The target was the microcin J25-processing protein McjB C-terminal domain-containing protein from Gammaproteobacteria: MITINEIKEEACKFRALLDNCDKSNTNLVIDDFPVMSCKLSSMLLAYHFLTLWPELELKGITAATGRNNQITHYWLEIGEFVIDITGDQYNIIDAKKLNKAIVRTRPFTSVHVSNKKESHLYKLFKIKEKEPITYGFPTIGKDFIEEMELAYHQLLSQENTHNVHSCS

The starting binder was a nanobody, numbered sequentially along its chain: ELQLVESGGGLVQAGGSLTVSCAASGDTFGIFKMGWSRQAPGKERELVAEISSSGRTRYADTVKGRFTISRDNAKNTLYLQMNSLKPEDTAMYYCAAVYDNGASFGLHWGQGTQVTVSG

Computed backbone of the complex, before any changes:
């Protein structure tokens, strides 16, 4: 049975790949990462998790907050655990574009793995959709799947042999 | 919803210049890469140029040195300056954007603008 510590370790390793990759040679990963990268990054991470644990039951979570639901976010869930590898984008985004609850919760960590009942995600956001992720890139158009697969393989090709053994 | 509208196409003589534009409207927060592709009759669509949100550019070999892609983030407008035009540049030119705001993710296309190079 996969443990929360195993999930967090792999999420931290994958976040480090995203942080350290050569953005000019990595499809879809931009210099502004983690800003505006939440669904991209989460779907790549989900793809990676399924290479490690093919029978894993993953869900992708779409959520929103703000007066007109204009602040949107995407993260993963495994059972009762949330996995968010782009929550620290909210440390960077101008406070005028955020609601007070998000600003008061700063700083966000680069990797957040927690029981959902104790997570700030469920306090800050209203859940809009939960989608099962069983293989590949669900809800991604056929023509864009090749772009996602390229991004994944380019990321993995850049894996540092000096592995990250912890993250904050 | 994100919309992309191209403009500025037309008829131009070989050796001439033309600029095409792409206006992004609707929910434009989240666009992180934009580009131009083209499709001539009976041919496959091909990448012409792309630009990231940080301003990094890439060009097809067939247009390097002649075409310049640029982006005005304040206006949410993408440009393609085409110089030293050749008859083989004749095509429908499509704007594309890669978008991620968490609720919407993917590749969005405009309707295209025709560029015809005569002579």
């Amino acid at each position: 049975m996969i443990t929360i510590n195993e999930i967090k370790e792999e999420a931290c390793k994958f976040r480090a790949l995203l942080d350290n990759c050569d953005k000019s040679n990595t499809n879809l990963v931009i210099d502004d990462f983690p800003v505006m990268s939440c669904k991209l990054s989460s779907m790549l991470l989900a793809y990676h998790f399924l290479t490690l644990w093919p029978e894993l039951e993953l869900k992708g979570i779409t959520a929103a907050t703000g007066r007109n639901n204009q602040i949107t976010h995407y993260w993963l869930e495994i059972g009762e655990f949330v996995i968010d590898i782009t929550g620290d984008q909210y440390n960077i985004i101008d406070a005028k574009k955020l609601n007070k609850a998000i600003v008061r919760t700063r700083p966000f960590t680069s990797v957040h793995v927690s029981n959902k009942k104790e997570s700030h995600l469920y306090k800050l956001f209203k859940i809009k959709e939960k989608e099962p992720i069983t293989y590949g890139f669900p809800t991604i158009g056929k023509d864009f799947i090749e772009e996602m697969e390229l991004a994944y393989h380019q990321l993995l090709s850049q894996e540092n042999t000096h592995n990250v053994h912890s993250c904050s | 919803e994100l919309q992309l509208v191209e403009s500025g196409g037309g008829l131009v003589q070989a050796g001439g210049s033309l600029t095409v534009s792409c206006a992004a409207s609707g929910d434009t927060f989240g666009i992180f890469k934009m580009g131009w592709s083209r499709q001539a009759p009976g041919k496959e669509r091909e990448l012409v140029a792309e630009i990231s949100s940080s301003g990094r550019t890439r060009y097809a070999d067939t247009v390097k040195g002649r075409f310049t892609i640029s982006r005005d983030n304040a206006k949410n407008t993408l440009y393609l300056q085409m110089n030293s035009l050749k008859p083989e540049d004749t095509a429908m030119y499509y704007c594309a954007a890669v978008y991620d705001n968490g609720a919407s993710f993917g590749l969005h296309w405009g309707q295209g603008t025709q560029v015809t190079v005569s002579g």

The site on the target comprised a loop from K23 to S37, a helical stretch at C38 to L40, strand residues around T72, and a helix bearing F144 and M148 beside the acidic D143 and E147. The nanobody's CDR1 and CDR2 met the loop, while CDR3 reached the helices and strands. All structures and effects described here were computed, not measured. Each variant was built from and compared with the best so far, called the working design.

S52T+R56K+V98Y+L107R was predicted to be highly advantageous. In CDR3, V98 had only grazed the target, whereas the larger Y98 lay against target L28, I30, L40 and F144. R107 preserved leucine's contact with target F144 and added a salt bridge to E147. In CDR2, T52 gained a hydrogen bond to target D31, K56 gave up a salt bridge to it, and both touched target S24. Fuller packing and the new charge pair plausibly contributed, and all four substitutions entered the working design.

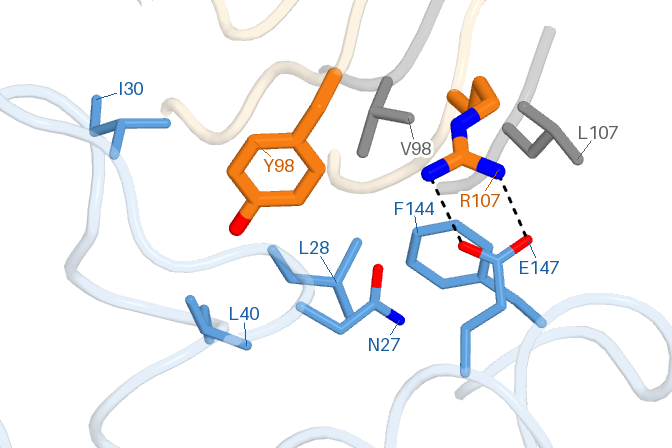
V98Y+L107R near target L28, F144 and E147, with old side chains gray, new ones orange and target residues blue. Each close-up shows one of several predicted models, with close polar atoms joined by dashes; the text counts only contacts that most of the models share.

S54M+N101H+A103L+R107V was predicted to be severely damaging. The binder could not be placed reliably, so only its former contacts offered clues. S54 had hydrogen-bonded to target D31 and R107 had paired with target E147, roles that nonpolar side chains could not fill.

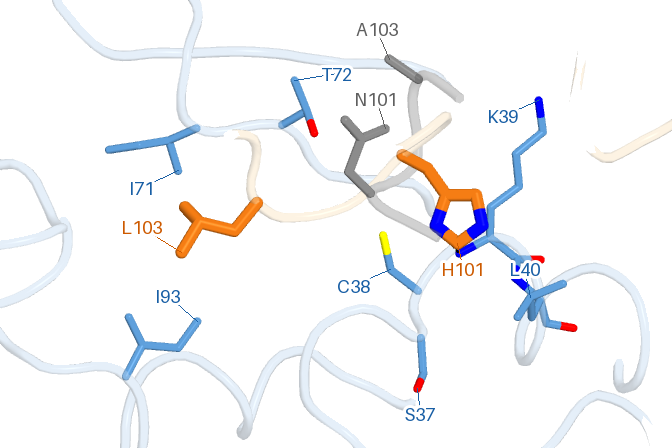
N101H+A103L near target K39 and T72.

For D27Y+T52K+F105L, the prediction was strongly advantageous. K52 traded threonine's bond to target D31 for hydrogen bonds to the target backbone at K23 and T26, where carbonyls probably suited its long reach and amino group. L105 touched the same largely hydrophobic patch as phenylalanine had, and CDR1 position 27 made no lasting contact before or after, leaving their contributions unexplained. Elsewhere, binder K33 engaged target N27 and E147, although binder E50 also approached that like-charged glutamate. This became the working design.

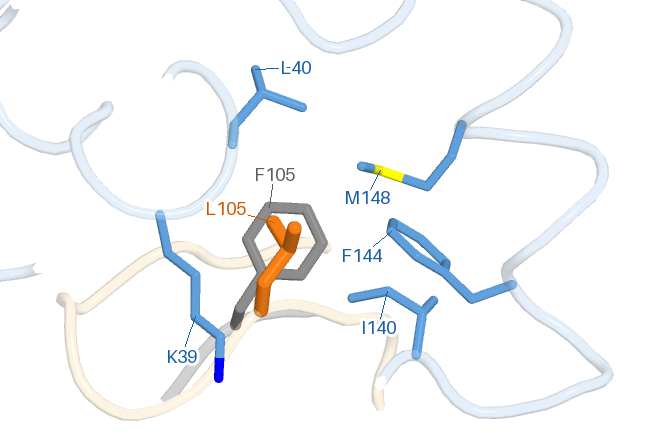
F105L among target L40, I140, F144 and M148.

I31V+F32R+G102E+S104K was computed to be very damaging, and gave no dependable pose. F32 in CDR1 had rested on target I30 and M36, a nonpolar surface probably ill suited to arginine. Binder G102 had skimmed the target around K39 and T72, where there may have been little room for a side chain.

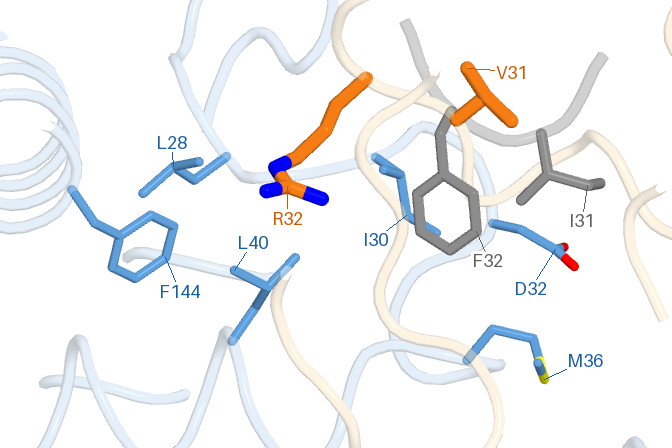
I31V+F32R near target I30, D32 and M36.

K52T+K56R+Y98F+R107I came out as heavily damaging in the prediction. F98 and I107 still lay against target F144, but the hydroxyl and positive charge that had bonded to target E147 were gone. T52 lost lysine's hold on the loop backbone, while R56 kept the contacts with target S24 and N25. Nonpolar contact alone apparently did not make up for the missing polar bonds.

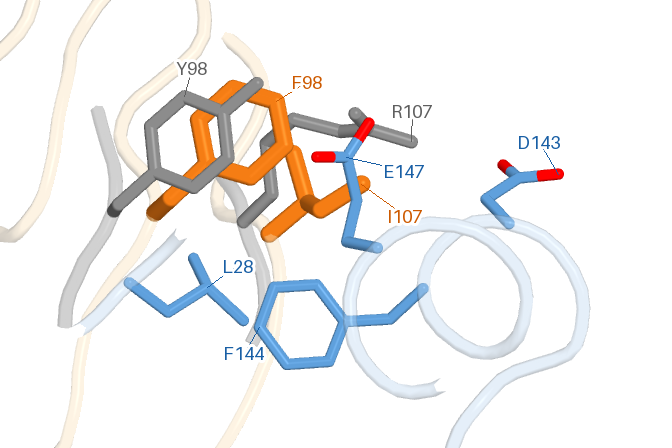
Y98F+R107I beside target F144 and E147.

S53R+S54M+D100E+R107Q was predicted to be severely damaging, with no trustworthy placement. D100 in CDR3 had hydrogen-bonded to the target backbone at C38, K39 and L40, an arrangement that glutamate's extra carbon might have upset. The design also replaced S53, a partner of target D31, and removed the charge at binder position 107.

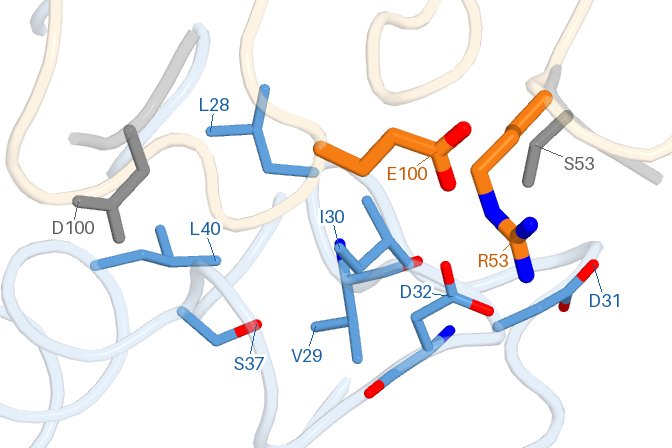
S53R+D100E laid onto the earlier design's pose, near target D31, S37 and L40.

A large damaging effect was predicted for Y98F+D100V+L105M. V100 touched target L40 but lacked aspartate's backbone bonds, F98 lost the hydrogen bond to target E147, and M105 no longer reached target I140 or M148. A carboxylate commonly suits the exposed amides at the start of a helix, which could explain a preference for D100, although its effect was not isolated.

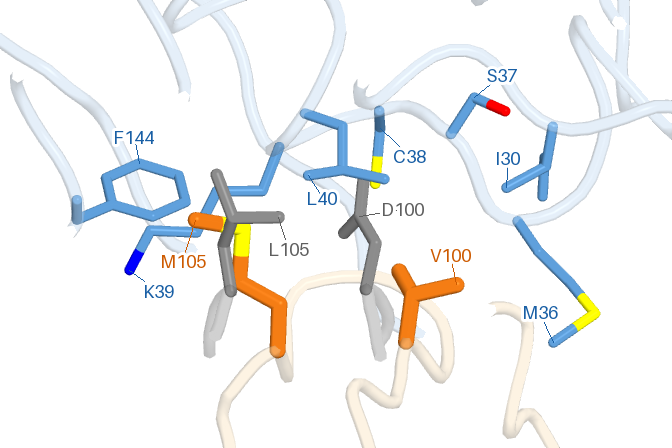
D100V+L105M near target C38, K39, L40 and F144.

K56R+N101P+G106K+R107L was modelled as highly damaging, and its binding geometry remained uncertain. N101 had bonded through its backbone to target T72, and proline, which is rigid and lacks an amide hydrogen, may have disturbed that segment. K106 added bulk where glycine had brushed target F144, and L107 could form no salt bridge.

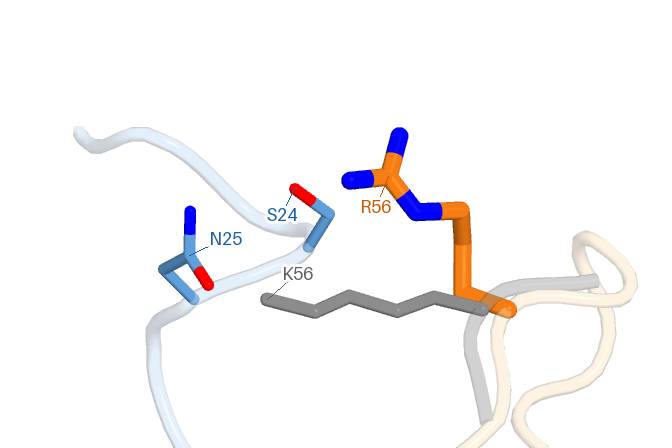
K56R laid onto the earlier design's pose, beside target S24 and N25.

The prediction for F32I+A103Q+S104W+R107M was strongly damaging. Q103 gained packing against target T62 and T72, but W104 hardly engaged the target despite its size. I32 exchanged target M36 for L28, and target E147 lost its bonds to binder positions 98 and 107. The added contacts seemingly counted for less than those surrendered.

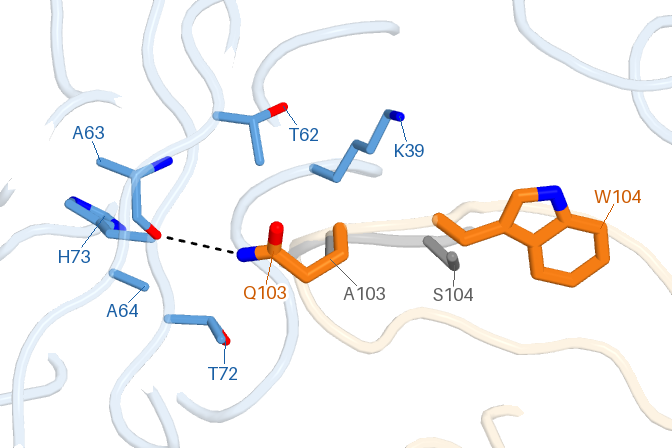
A103Q+S104W near target K39, T62 and T72.

K52S+L105F+R107L was predicted to be very damaging, and no reliable complex emerged. Serine was probably too short to reach the target backbone as K52 had, while leucine could reproduce neither of R107's polar links, to target E147 and the D143 backbone.

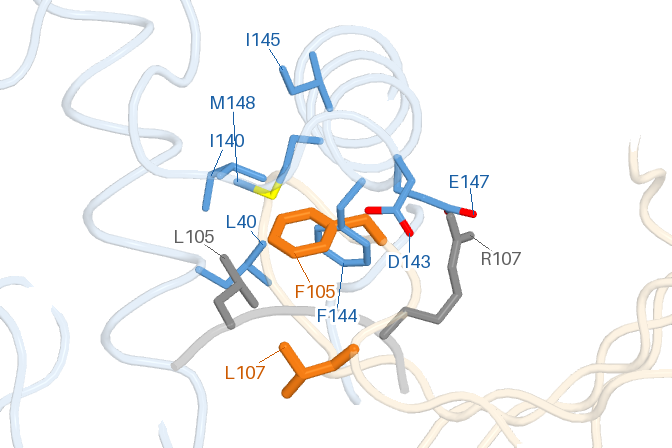
L105F+R107L laid onto the earlier design's pose, near target D143, F144 and E147.

K33F+K52S+G102S+R107L had a severely damaging computed effect, and the pose was unresolved. K33 and R107 had both formed salt bridges with target E147. Removing them may have left that acid and the nearby binder E50 without compensating charge, on top of the loss of K52.

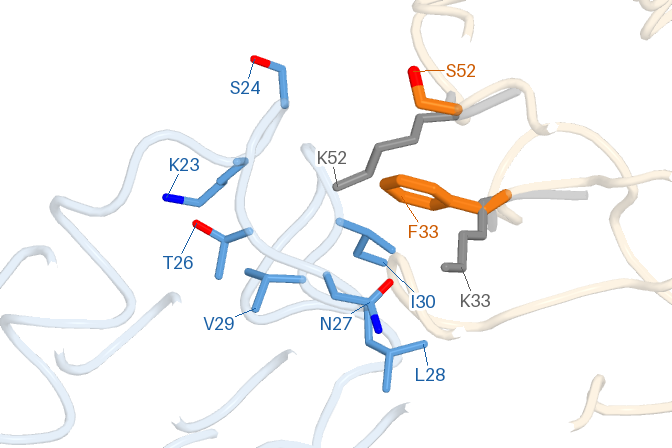
K33F+K52S laid onto the earlier design's pose, near target K23, T26 and N27.

S53T+K56V+L105V+R107S was expected to be heavily damaging, and could not be positioned with confidence. Shorter side chains replaced K56, which had met target S24 and N25, and L105 and R107, which had both met target F144. Lost reach on both sides of the site was one possible cause.

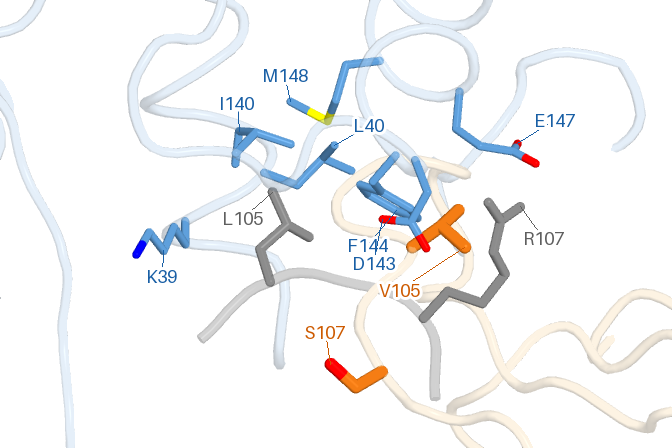
L105V+R107S laid onto the earlier design's pose, near target L40, F144 and E147.

Y27D+K56R+N101P+L105F was predicted to be highly damaging. No credible pose was obtained even though K52, Y98 and R107 were retained. Proline at the backbone contact with target T72 was again a suspect, since the other three residues had all been accommodated in the starting design.

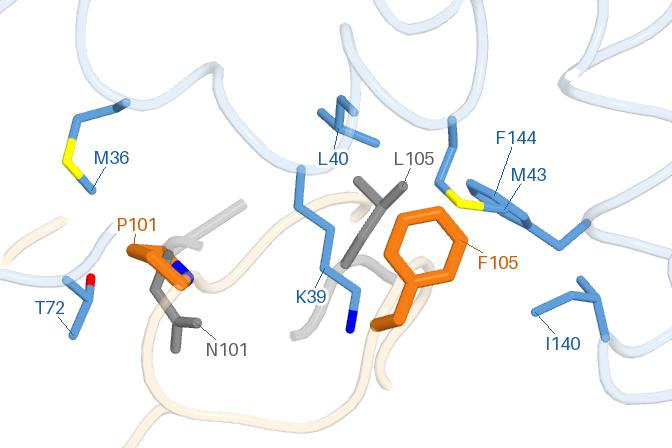
N101P+L105F near target L40, T72 and F144.

With K56R+N101S+L105F+R107L, the predicted effect was strongly damaging. R56 and S101 preserved their predecessors' contacts. F105, however, lost target I140, L107 kept only target F144, and binder A103 lost its backbone bond to target K39. These changes pointed tentatively to the later part of CDR3.

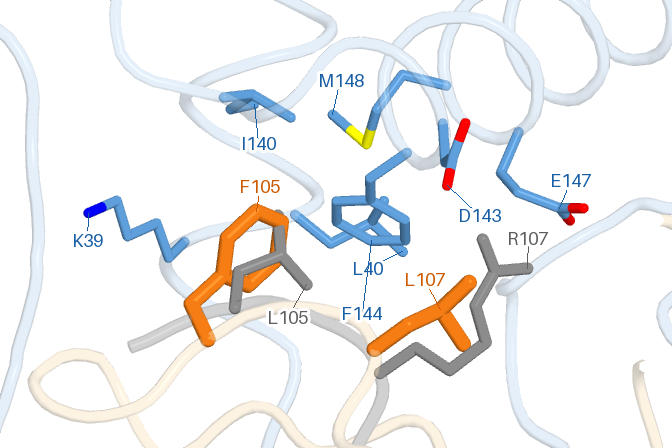
L105F+R107L beside target I140, F144 and E147.

S53R+K56R+L105F+R107L was computed to be very damaging. R53 lost serine's hydrogen bond to target D31, although R56 formed a salt bridge there. F105 exchanged target I140 and M148 for M43, and target E147 lost its salt bridges to binder positions 33 and 107. The new charge pair on the loop apparently could not offset these losses.

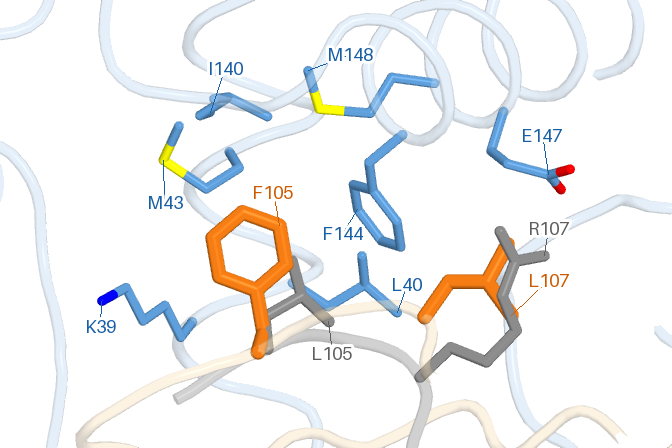
L105F+R107L near target M43, F144 and E147.

The best design overall, predicted to be far better than the start, carried D27Y+S52K+R56K+V98Y+F105L+L107R: ELQLVESGGGLVQAGGSLTVSCAASGYTFGIFKMGWSRQAPGKERELVAEIKSSGKTRYADTVKGRFTISRDNAKNTLYLQMNSLKPEDTAMYYCAAYYDNGASLGRHWGQGTQVTVSG

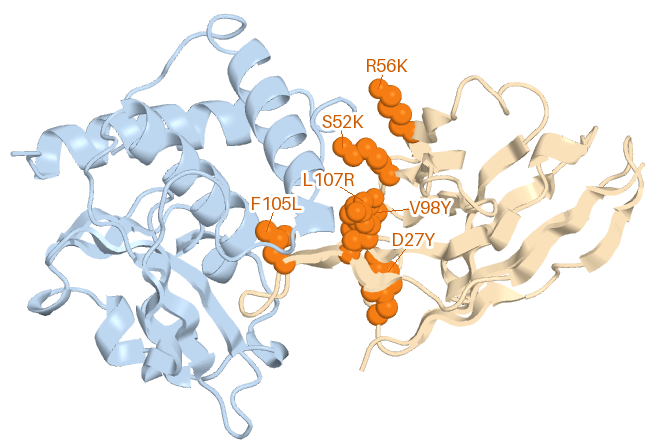
The final complex, with the target pale blue, the binder pale orange and side chains that differ from the start as orange spheres.

The predictions favored a binder that covered the target's hydrophobic surface while satisfying the polar groups at its edge. Around target F144 and E147, this meant a hydroxyl-bearing aromatic at binder position 98, leucine at 105, and long positive side chains at 33 and 107. The target backbone was held by the long K52, the short acidic D100, and the main chain of binder residues 101 and 103. Along the loop, F32 supplied nonpolar packing, while S53 and K56 supplied hydrogen bonds.

The predictions disfavored designs that removed the partners of target E147, shortened K52, replaced D100, or placed charge at binder position 32, bulk at 53 or proline at 101. Because substitutions always came in groups, each of these single-position preferences remained an inference.